Engineer: The target is a LysM domain-containing protein from Eubacteriales: MKYTIKKGDTLARISYRFKTPLKSIIYANNITSPDTINVGDTIIIPDEQDNPFAIEIITKNRILKLLSNDKVLKEYSVAVGKPSTPTPKGSWTIIKKGLWGEQFGGYFMQLSVPWGIYGIHGTNKPWSIGTRASNGCIRMYSNQAAEVYSIIPLNTPVLIY

The starting nanobody is: EVQLLESGGGEVQPGGSLRLSCAASGFTLSNYNMSWYRQAPGKQREWVSVIFPSGRTVYAESVKGRFTISRDNAKNTLYLQMSSLRAEDTAVYYCAKAGYQRSGQSQYWGQGTLVTVKP

The two are predicted to dock like this:
């Protein structure tokens, strides 16, 4: 949603009021300090409709990029699928998020791939990060998966190429 | 209601060219990532190209330099210009919009348009 800053607002209060993580609001609006936010300024509070975030996964390099407004915010090393069970290239969205079992390291972000269940998630196999080791899912270090999970809303676009 | 209607497929000689069109209705095409996919007989559907709302384009390695994705915002229409066509480009081509409305609605697809590259 778009929100106009009112007298007495703080980002912490806005985050609580709209049930949106503070990091998500900060990254969506490229906020570097509280002093850059003035009464009357319009900010984006990320949701499924007003979503400035995107994910790009480069399978050759085993890298996940988190973007806001087409600008790279962070890069993460990931594991991708083995050659026999490749990660599905395509233009997808995040359709479901959940905290799943220890083998997934938690923070499952399900892709809109119609022929199977694929996702971005943490791992209990951190030694596999940077390799082609999975059955097609994208593995992250679990703390990095938690960060991405907390930032992106559902319907976040994911390009895998 | 989201609708996608592909057209422009046909038979072509190797080295030839075709332009595919995808008429979109029920949404503003330029606000979404729009993609082309293709499916050869007996094979899994594969991604070909995407155009972002910004106009940035990305291509699968197999088509890079030969195919160009574009759009006409006034006509709400997506295009795929294909050139230097090869036998392996023979497939049904699909226009796609990623969706989230319901748990069962992961992608919106058109009906497809057949491209046949004949020797």
């Amino acid at each position: 949603m778009k929100y106009t800053i009112k007298k007495g607002d703080t980002l912490a209060r806005i985050s609580y009021r709209f049930k949106t993580p503070l990091k998500s609001i900060i990254y969506a609006n490229n906020i570097t300090s509280p002093d850059t936010i003035n009464v009357g300024d319009t900010i984006i509070i990320p949701d499924e409709q007003d979503n400035p975030f995107a994910i790009e996964i480069i399978t050759k390099n085993r890298i996940l990029k988190l973007l806001s407004n087409d600008k790279v915010l962070k890069e993460y090393s990931v594991a991708v699928g083995k050659p026999s069970t490749p990660t599905p290239k395509g233009s997808w969205t995040i359709i479901k998020k959940g905290l799943w079992g220890e083998q997934f390291g938690g923070y499952f972000m399900q892709l809109s791939v119609p022929w199977g269940i694929y996702g971005i998630h943490g791992t209990n196999k951190p030694w596999s990060i940077g390799t082609r080791a999975s059955n097609g899912c994208i593995r992250m270090y679990s703390n990095q998966a938690a960060e991405v999970y907390s930032i992106i809303p559902l319907n976040t676009p994911v390009l895998i190429y | 209601e989201v609708q996608l209607l592909e057209s422009g497929g046909g038979e072509v000689q190797p080295g030839g060219s075709l332009r595919l069109s995808c008429a979109a209705s029920g949404f503003t095409l330029s606000n979404y990532n729009m993609s082309w996919y293709r499916q050869a007989p007996g094979k899994q559907r594969e991604w070909v190209s995407v155009i972002f709302p910004s106009g940035r384009t990305v291509y699968a390695e197999s088509v890079k330099g030969r195919f160009t994705i574009s759009r006409d915002n006034a006509k709400n229409t997506l295009y795929l210009q294909m050139s230097s066509l090869r036998a392996e480009d023979t497939a049904v081509y699909y226009c796609a919009k990623a969706g989230y409305q319901r748990s069962g609605q992961s992608q919106y697809w058109g009906q497809g348009t057949l491209v046949t590259v004949k020797p």

Analyst: All structures and binding changes here are computational predictions, not laboratory observations.

Engineer: In the binder's CDR3, Gly99 grazes target Thr93, while Ser106 rests against target Ser112 and hydrogen-bonds to its backbone. Does Gly99→Gln/Ser106→Thr weaken binding?

Analyst: Yes, predicted binding falls sharply, and no reliable bound arrangement emerges. Position 99 may need glycine's flexibility, or threonine's branch may crowd the target. The starting design remains the current lead.

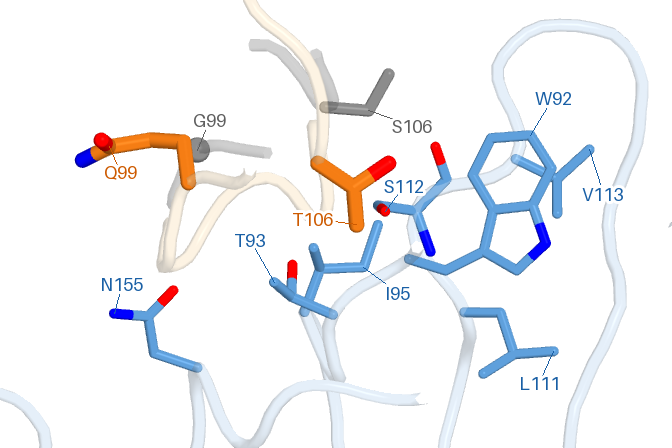
Gly99→Gln/Ser106→Thr is overlaid on the earlier pose near target Thr93 and Ser112, with old side chains gray, new ones orange and target residues blue. These views use one predicted model apiece and draw its polar contacts as dashes; the text follows the consensus of the predictions, so the two can differ.

Engineer: Ser54 in CDR2 brushes target Asp70, and Ala98 in CDR3 brushes target Ser91, Trp92 and Thr93. Would you expect Ser54→Thr/Ala98→Tyr to help the binder engage?

Analyst: No, it should hinder engagement severely. The binder has no convincing placement, so I can only suspect that tyrosine is too bulky beside that target strand.

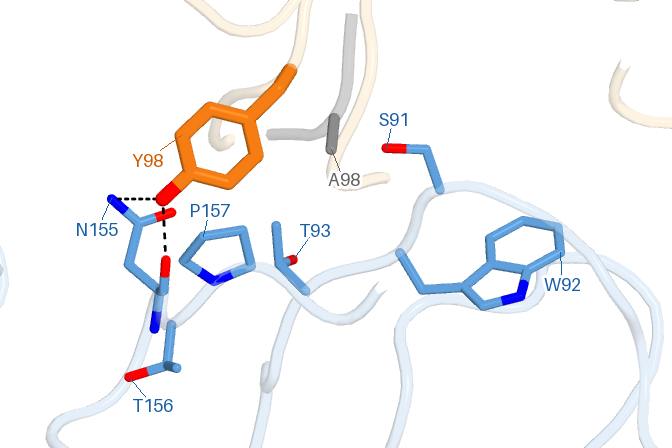
Ala98→Tyr is shown with target Ser91, Trp92 and Thr93.

Engineer: In CDR2, Phe52 lies against target Leu159, and Arg56 forms a salt bridge with target Glu56. How would Phe52→Asn/Arg56→Tyr change the interaction?

Analyst: It is predicted to weaken it greatly, leaving no dependable structure. Losing the charge pair could be responsible, as could putting a polar amide beside leucine.

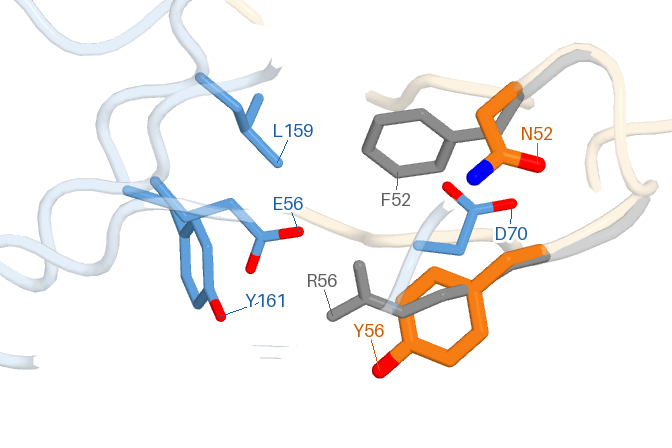
Phe52→Asn/Arg56→Tyr is overlaid on the earlier pose near target Glu56, Asp70 and Leu159.

Engineer: Back to binder Ser106, bonded to the backbone of target Ser112. Up, down, or flat: binding after Ser106→His?

Analyst: Up, in the prediction, making this the current lead. Histidine trades that bond for one to target Thr93 and lies against target Ile95 and Ser112, so its longer reach may help here. Binder Gln107 gains a hydrogen bond to Ser112, while binder Gln44 and Tyr100 leave target Trp115 and Ile95, respectively.

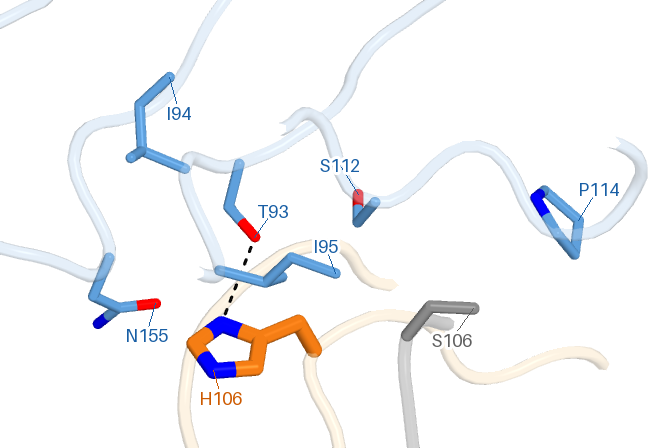
Ser106→His is shown with target Thr93, Ile95 and Ser112.

Engineer: Binder Arg56 pairs with target Glu56, and binder Gly99 skims target Thr93 and Asn155. Does Arg56→Tyr/Gly99→Thr weaken binding?

Analyst: Yes, the computed loss is large, with no trustworthy pose. Either the missing positive charge or a branched residue constraining CDR3 could explain it.

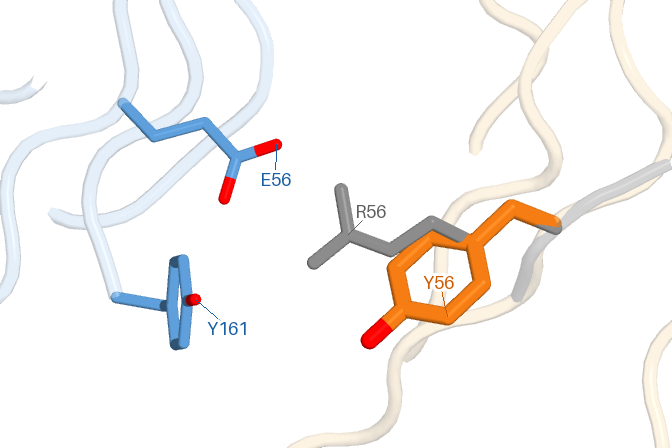
Arg56→Tyr is overlaid on the earlier pose near target Glu56 and Tyr161.

Engineer: Binder His106 bonds to target Thr93 and touches Ile95 and Ser112. Its neighbor Gln107 touches target Trp92 and bonds to Ser112. Would you expect His106→Pro/Gln107→Phe to help?

Analyst: No, it should hinder engagement badly, and where the binder would sit is unclear. Both side chains lose their hydrogen-bonding groups, and proline may also distort the loop.

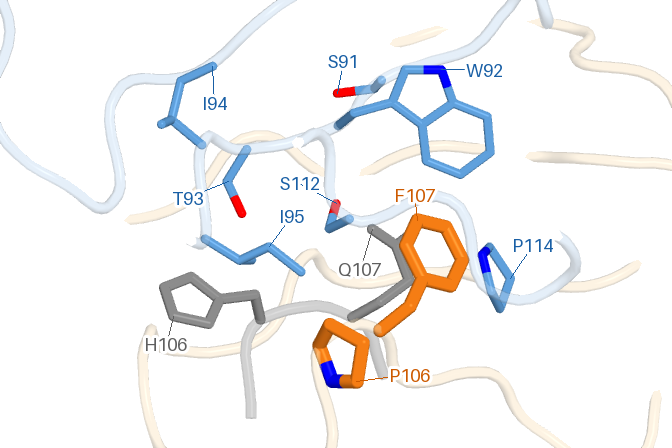
His106→Pro/Gln107→Phe is shown with target Trp92, Thr93 and Ser112.

Engineer: Starting from those same contacts, how would His106→Gly/Gln107→Asn change the interaction?

Analyst: It would be expected to weaken it greatly, again without a credible complex. Glycine may loosen the loop, while asparagine's shorter amide may fall short of glutamine's partners.

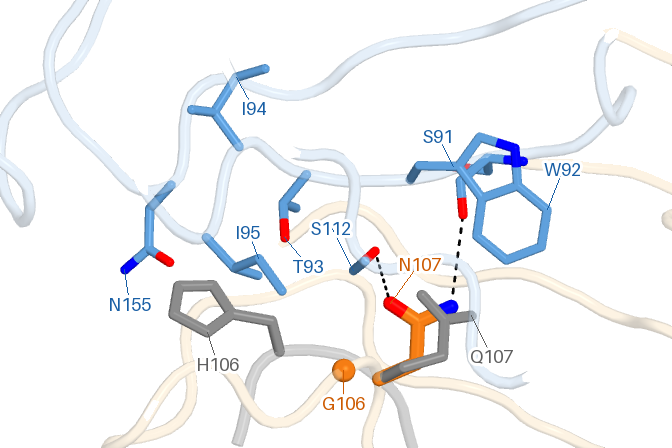
His106→Gly/Gln107→Asn is shown with target Trp92, Ile95 and Ser112.

Engineer: Binder Phe52 still meets target Leu159, and binder His106 meets target Thr93, Ile95 and Ser112. Up, down, or flat after Phe52→Val/His106→Ser?

Analyst: Predicted binding goes up, and both replacements enter the current lead. Val52 only grazes target Asp70, and Ser106 only grazes Ser112, but binder Arg56 gains a salt bridge to Asp70. Since serine fares worse than histidine in the earlier comparison, valine is the likelier contributor, perhaps by giving the arginine room.

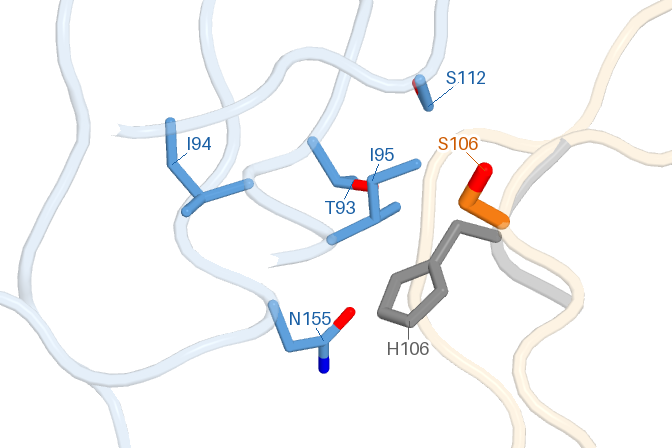
His106→Ser is shown with target Thr93, Ile95 and Ser112.

Engineer: Ser35 in CDR1 hardly reaches target Ser91, while binder Ser54 now touches and hydrogen-bonds to target Asp70. Does Ser35→Asn/Ser54→Thr weaken binding?

Analyst: Yes, it is predicted to. Asn35 adds a hydrogen bond to Ser91 and Thr54 keeps the Asp70 interactions, so the contacts don't explain the loss.

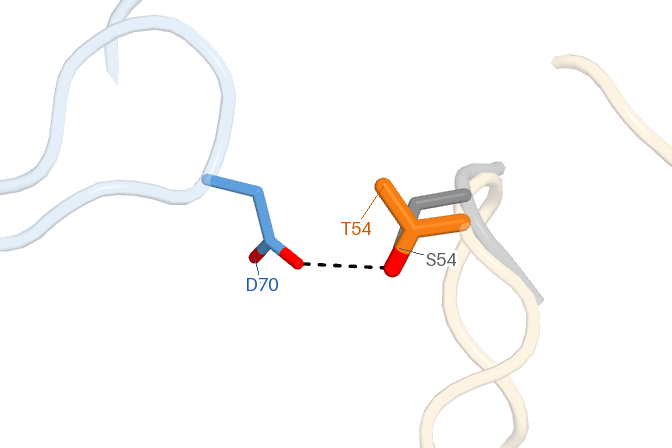
Ser54→Thr is shown with target Asp70.

Engineer: Asn33 in CDR1 skims target Ser91 and Pro157, and Tyr100 in CDR3 leans on target Asn155. Would you expect Asn33→Tyr/Tyr100→Gly to help?

Analyst: Yes, it should help greatly, and this becomes the current lead. Tyr33 lies against Pro157, and the Gly100 backbone hydrogen-bonds to Asn155. Binder Ala98 settles against Ser91, and binder Ser103 bonds to target Glu48 through both backbone and side chain. Aromatic rings suit proline's surface, and glycine may let CDR3 fit closer, but neither replacement can take sole credit.

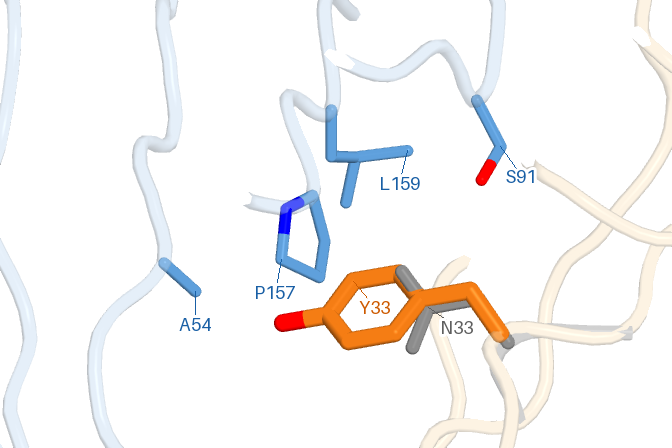
Asn33→Tyr is shown with target Ser91, Pro157 and Leu159.

Engineer: With binder Ala98 against target Ser91, how would Ala98→Asn change the interaction?

Analyst: It likely wouldn't change it, by the prediction, so alanine stays. Asn98 touches target Ser91, Trp92 and Thr93, bonding to Ser91 and the Trp92 backbone. Those bonds may merely repay the cost of stripping water from the amide.

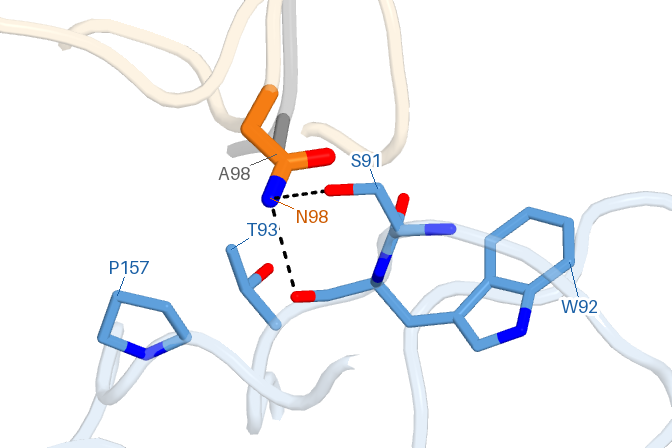
Ala98→Asn is shown with target Ser91, Trp92 and Thr93.

Engineer: Binder Tyr33 rests on target Pro157, and binder Arg56 bridges target Glu56 and Asp70. Up, down, or flat after Tyr33→Asn/Arg56→Leu?

Analyst: Down steeply in the model, with no reliable placement. Leucine cannot pair with the acids and asparagine lacks the ring, so both may contribute.

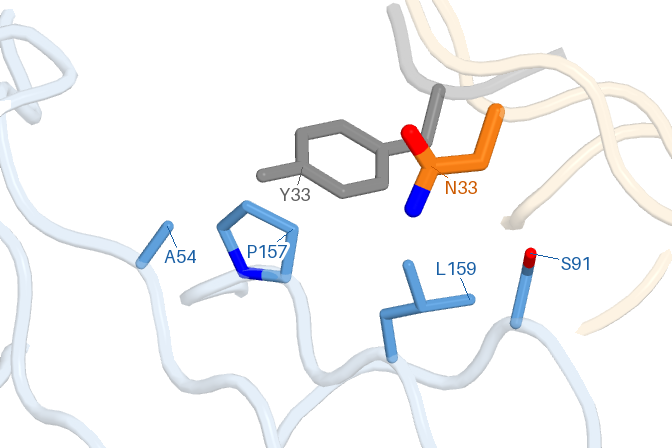
Tyr33→Asn is shown with target Ser91, Pro157 and Leu159.

Engineer: Binder Ala98 touches target Ser91, and the binder's Gly100 backbone bonds to target Asn155. Does Ala98→Gly/Gly100→Tyr weaken binding?

Analyst: Yes, modelled binding weakens. Tyr100 keeps the backbone bond and touches Asn155, but Gly98 merely brushes target Thr93, and binder Ser103 loses target Glu48 and Leu154. Removing alanine's methyl while restoring the bulky ring may seat the loop less well.

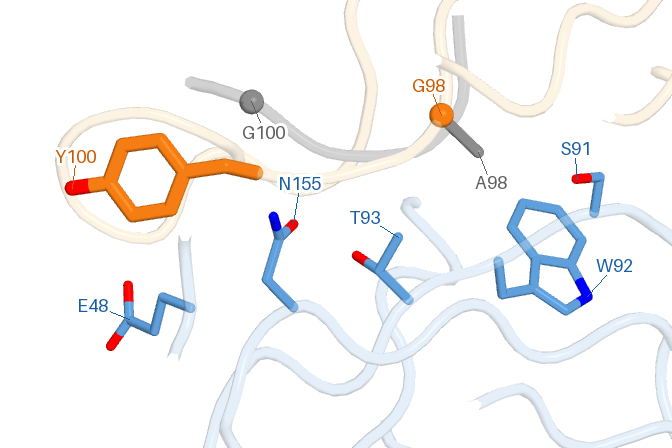
Ala98→Gly/Gly100→Tyr is shown with target Glu48, Ser91 and Asn155.

Engineer: Val58 in CDR2 nestles against target Leu159 and Tyr161. Would you expect Val58→Gly to help?

Analyst: No, it should hinder engagement severely. Gly58 makes no lasting target contact. As the only replacement, it suggests that covering this hydrophobic patch matters, though glycine may also loosen the binder's backbone.

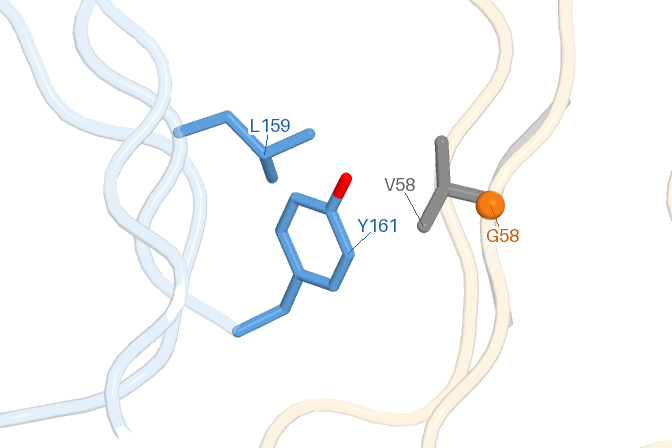
Val58→Gly is shown with target Leu159 and Tyr161.

Engineer: Returning to binder Ala98 on target Ser91, how would Ala98→Leu change the interaction?

Analyst: Predicted binding is about the same, so the current lead stands. Leucine reaches target Trp92, Thr93 and Pro157, while binder Ser103 loses target Glu48 and Leu154. The gains and losses may cancel.

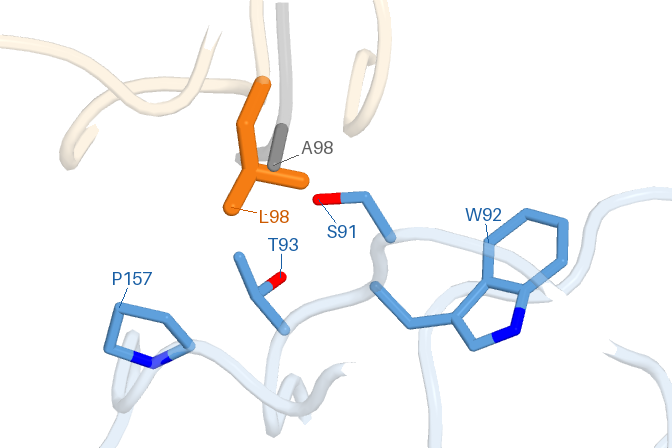
Ala98→Leu is shown with target Trp92, Thr93 and Pro157.

Engineer: In CDR3, Gly104 grazes target Ile95, while Gln107 lies on target Trp92 and bonds to the backbone of target Ser91. Up, down, or flat after Gly104→Leu/Gln107→Met?

Analyst: Flat, as computed, so neither is kept. Leu104 finds no stable partner, and Met107 touches target Trp92 and Pro114. Binder Ala98 loses Ser91, and binder Ser103 loses target Glu48. Methionine's nonpolar contact may offset the lost hydrogen bonds.

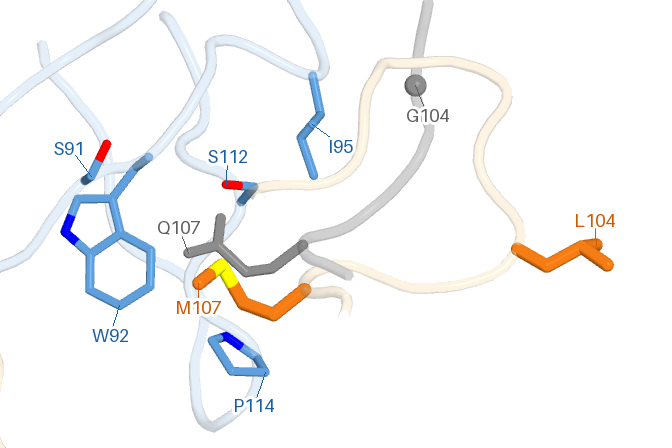
Gly104→Leu/Gln107→Met is shown with target Trp92, Ile95 and Pro114.

Engineer: Which variant comes out best overall?

Analyst: The one carrying Asn33→Tyr/Phe52→Val/Tyr100→Gly, predicted to bind far better than the start and with a confidently modelled interface: EVQLLESGGGEVQPGGSLRLSCAASGFTLSNYYMSWYRQAPGKQREWVSVIVPSGRTVYAESVKGRFTISRDNAKNTLYLQMSSLRAEDTAVYYCAKAGGQRSGQSQYWGQGTLVTVKP

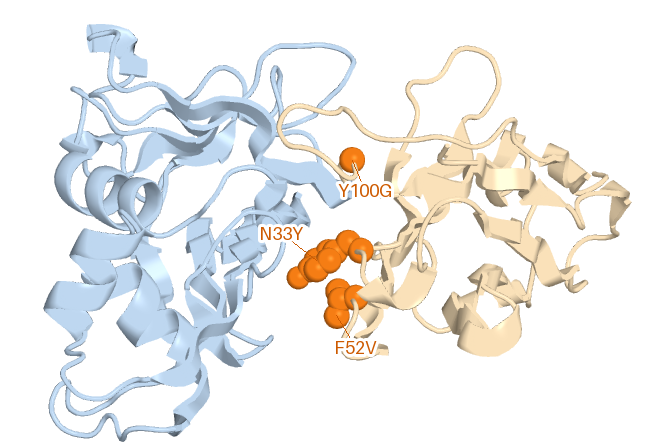
The whole complex shows the target in pale blue, the binder in pale orange and Asn33→Tyr/Phe52→Val/Tyr100→Gly as orange spheres.

Engineer: What does this target want from a binder?

Analyst: The predictions favor nonpolar cover for its strands, most clearly binder Val58 on target Leu159 and Tyr161. Binder Trp47 and Val50 also meet Leu159, and binder Tyr37 and Gln107 meet target Trp92 and the Ser91 backbone, though of those four only Gln107 is varied.

From paired replacements, they also favor a positive arginine at binder position 56 facing target Glu56 and Asp70, a compact valine at 52, an aromatic ring at 33 against target Pro157, and glycine at 100. Binder position 98 accepts alanine, asparagine or leucine, so extra contacts alone need not improve predicted binding.

They argue against stripping the side chain from binder position 58. Less certainly, because these replacements come with others, they disfavor an uncharged residue at 56, tyrosine or glycine at 98, larger residues at 99, and proline or glycine at 106 alongside phenylalanine or asparagine at 107.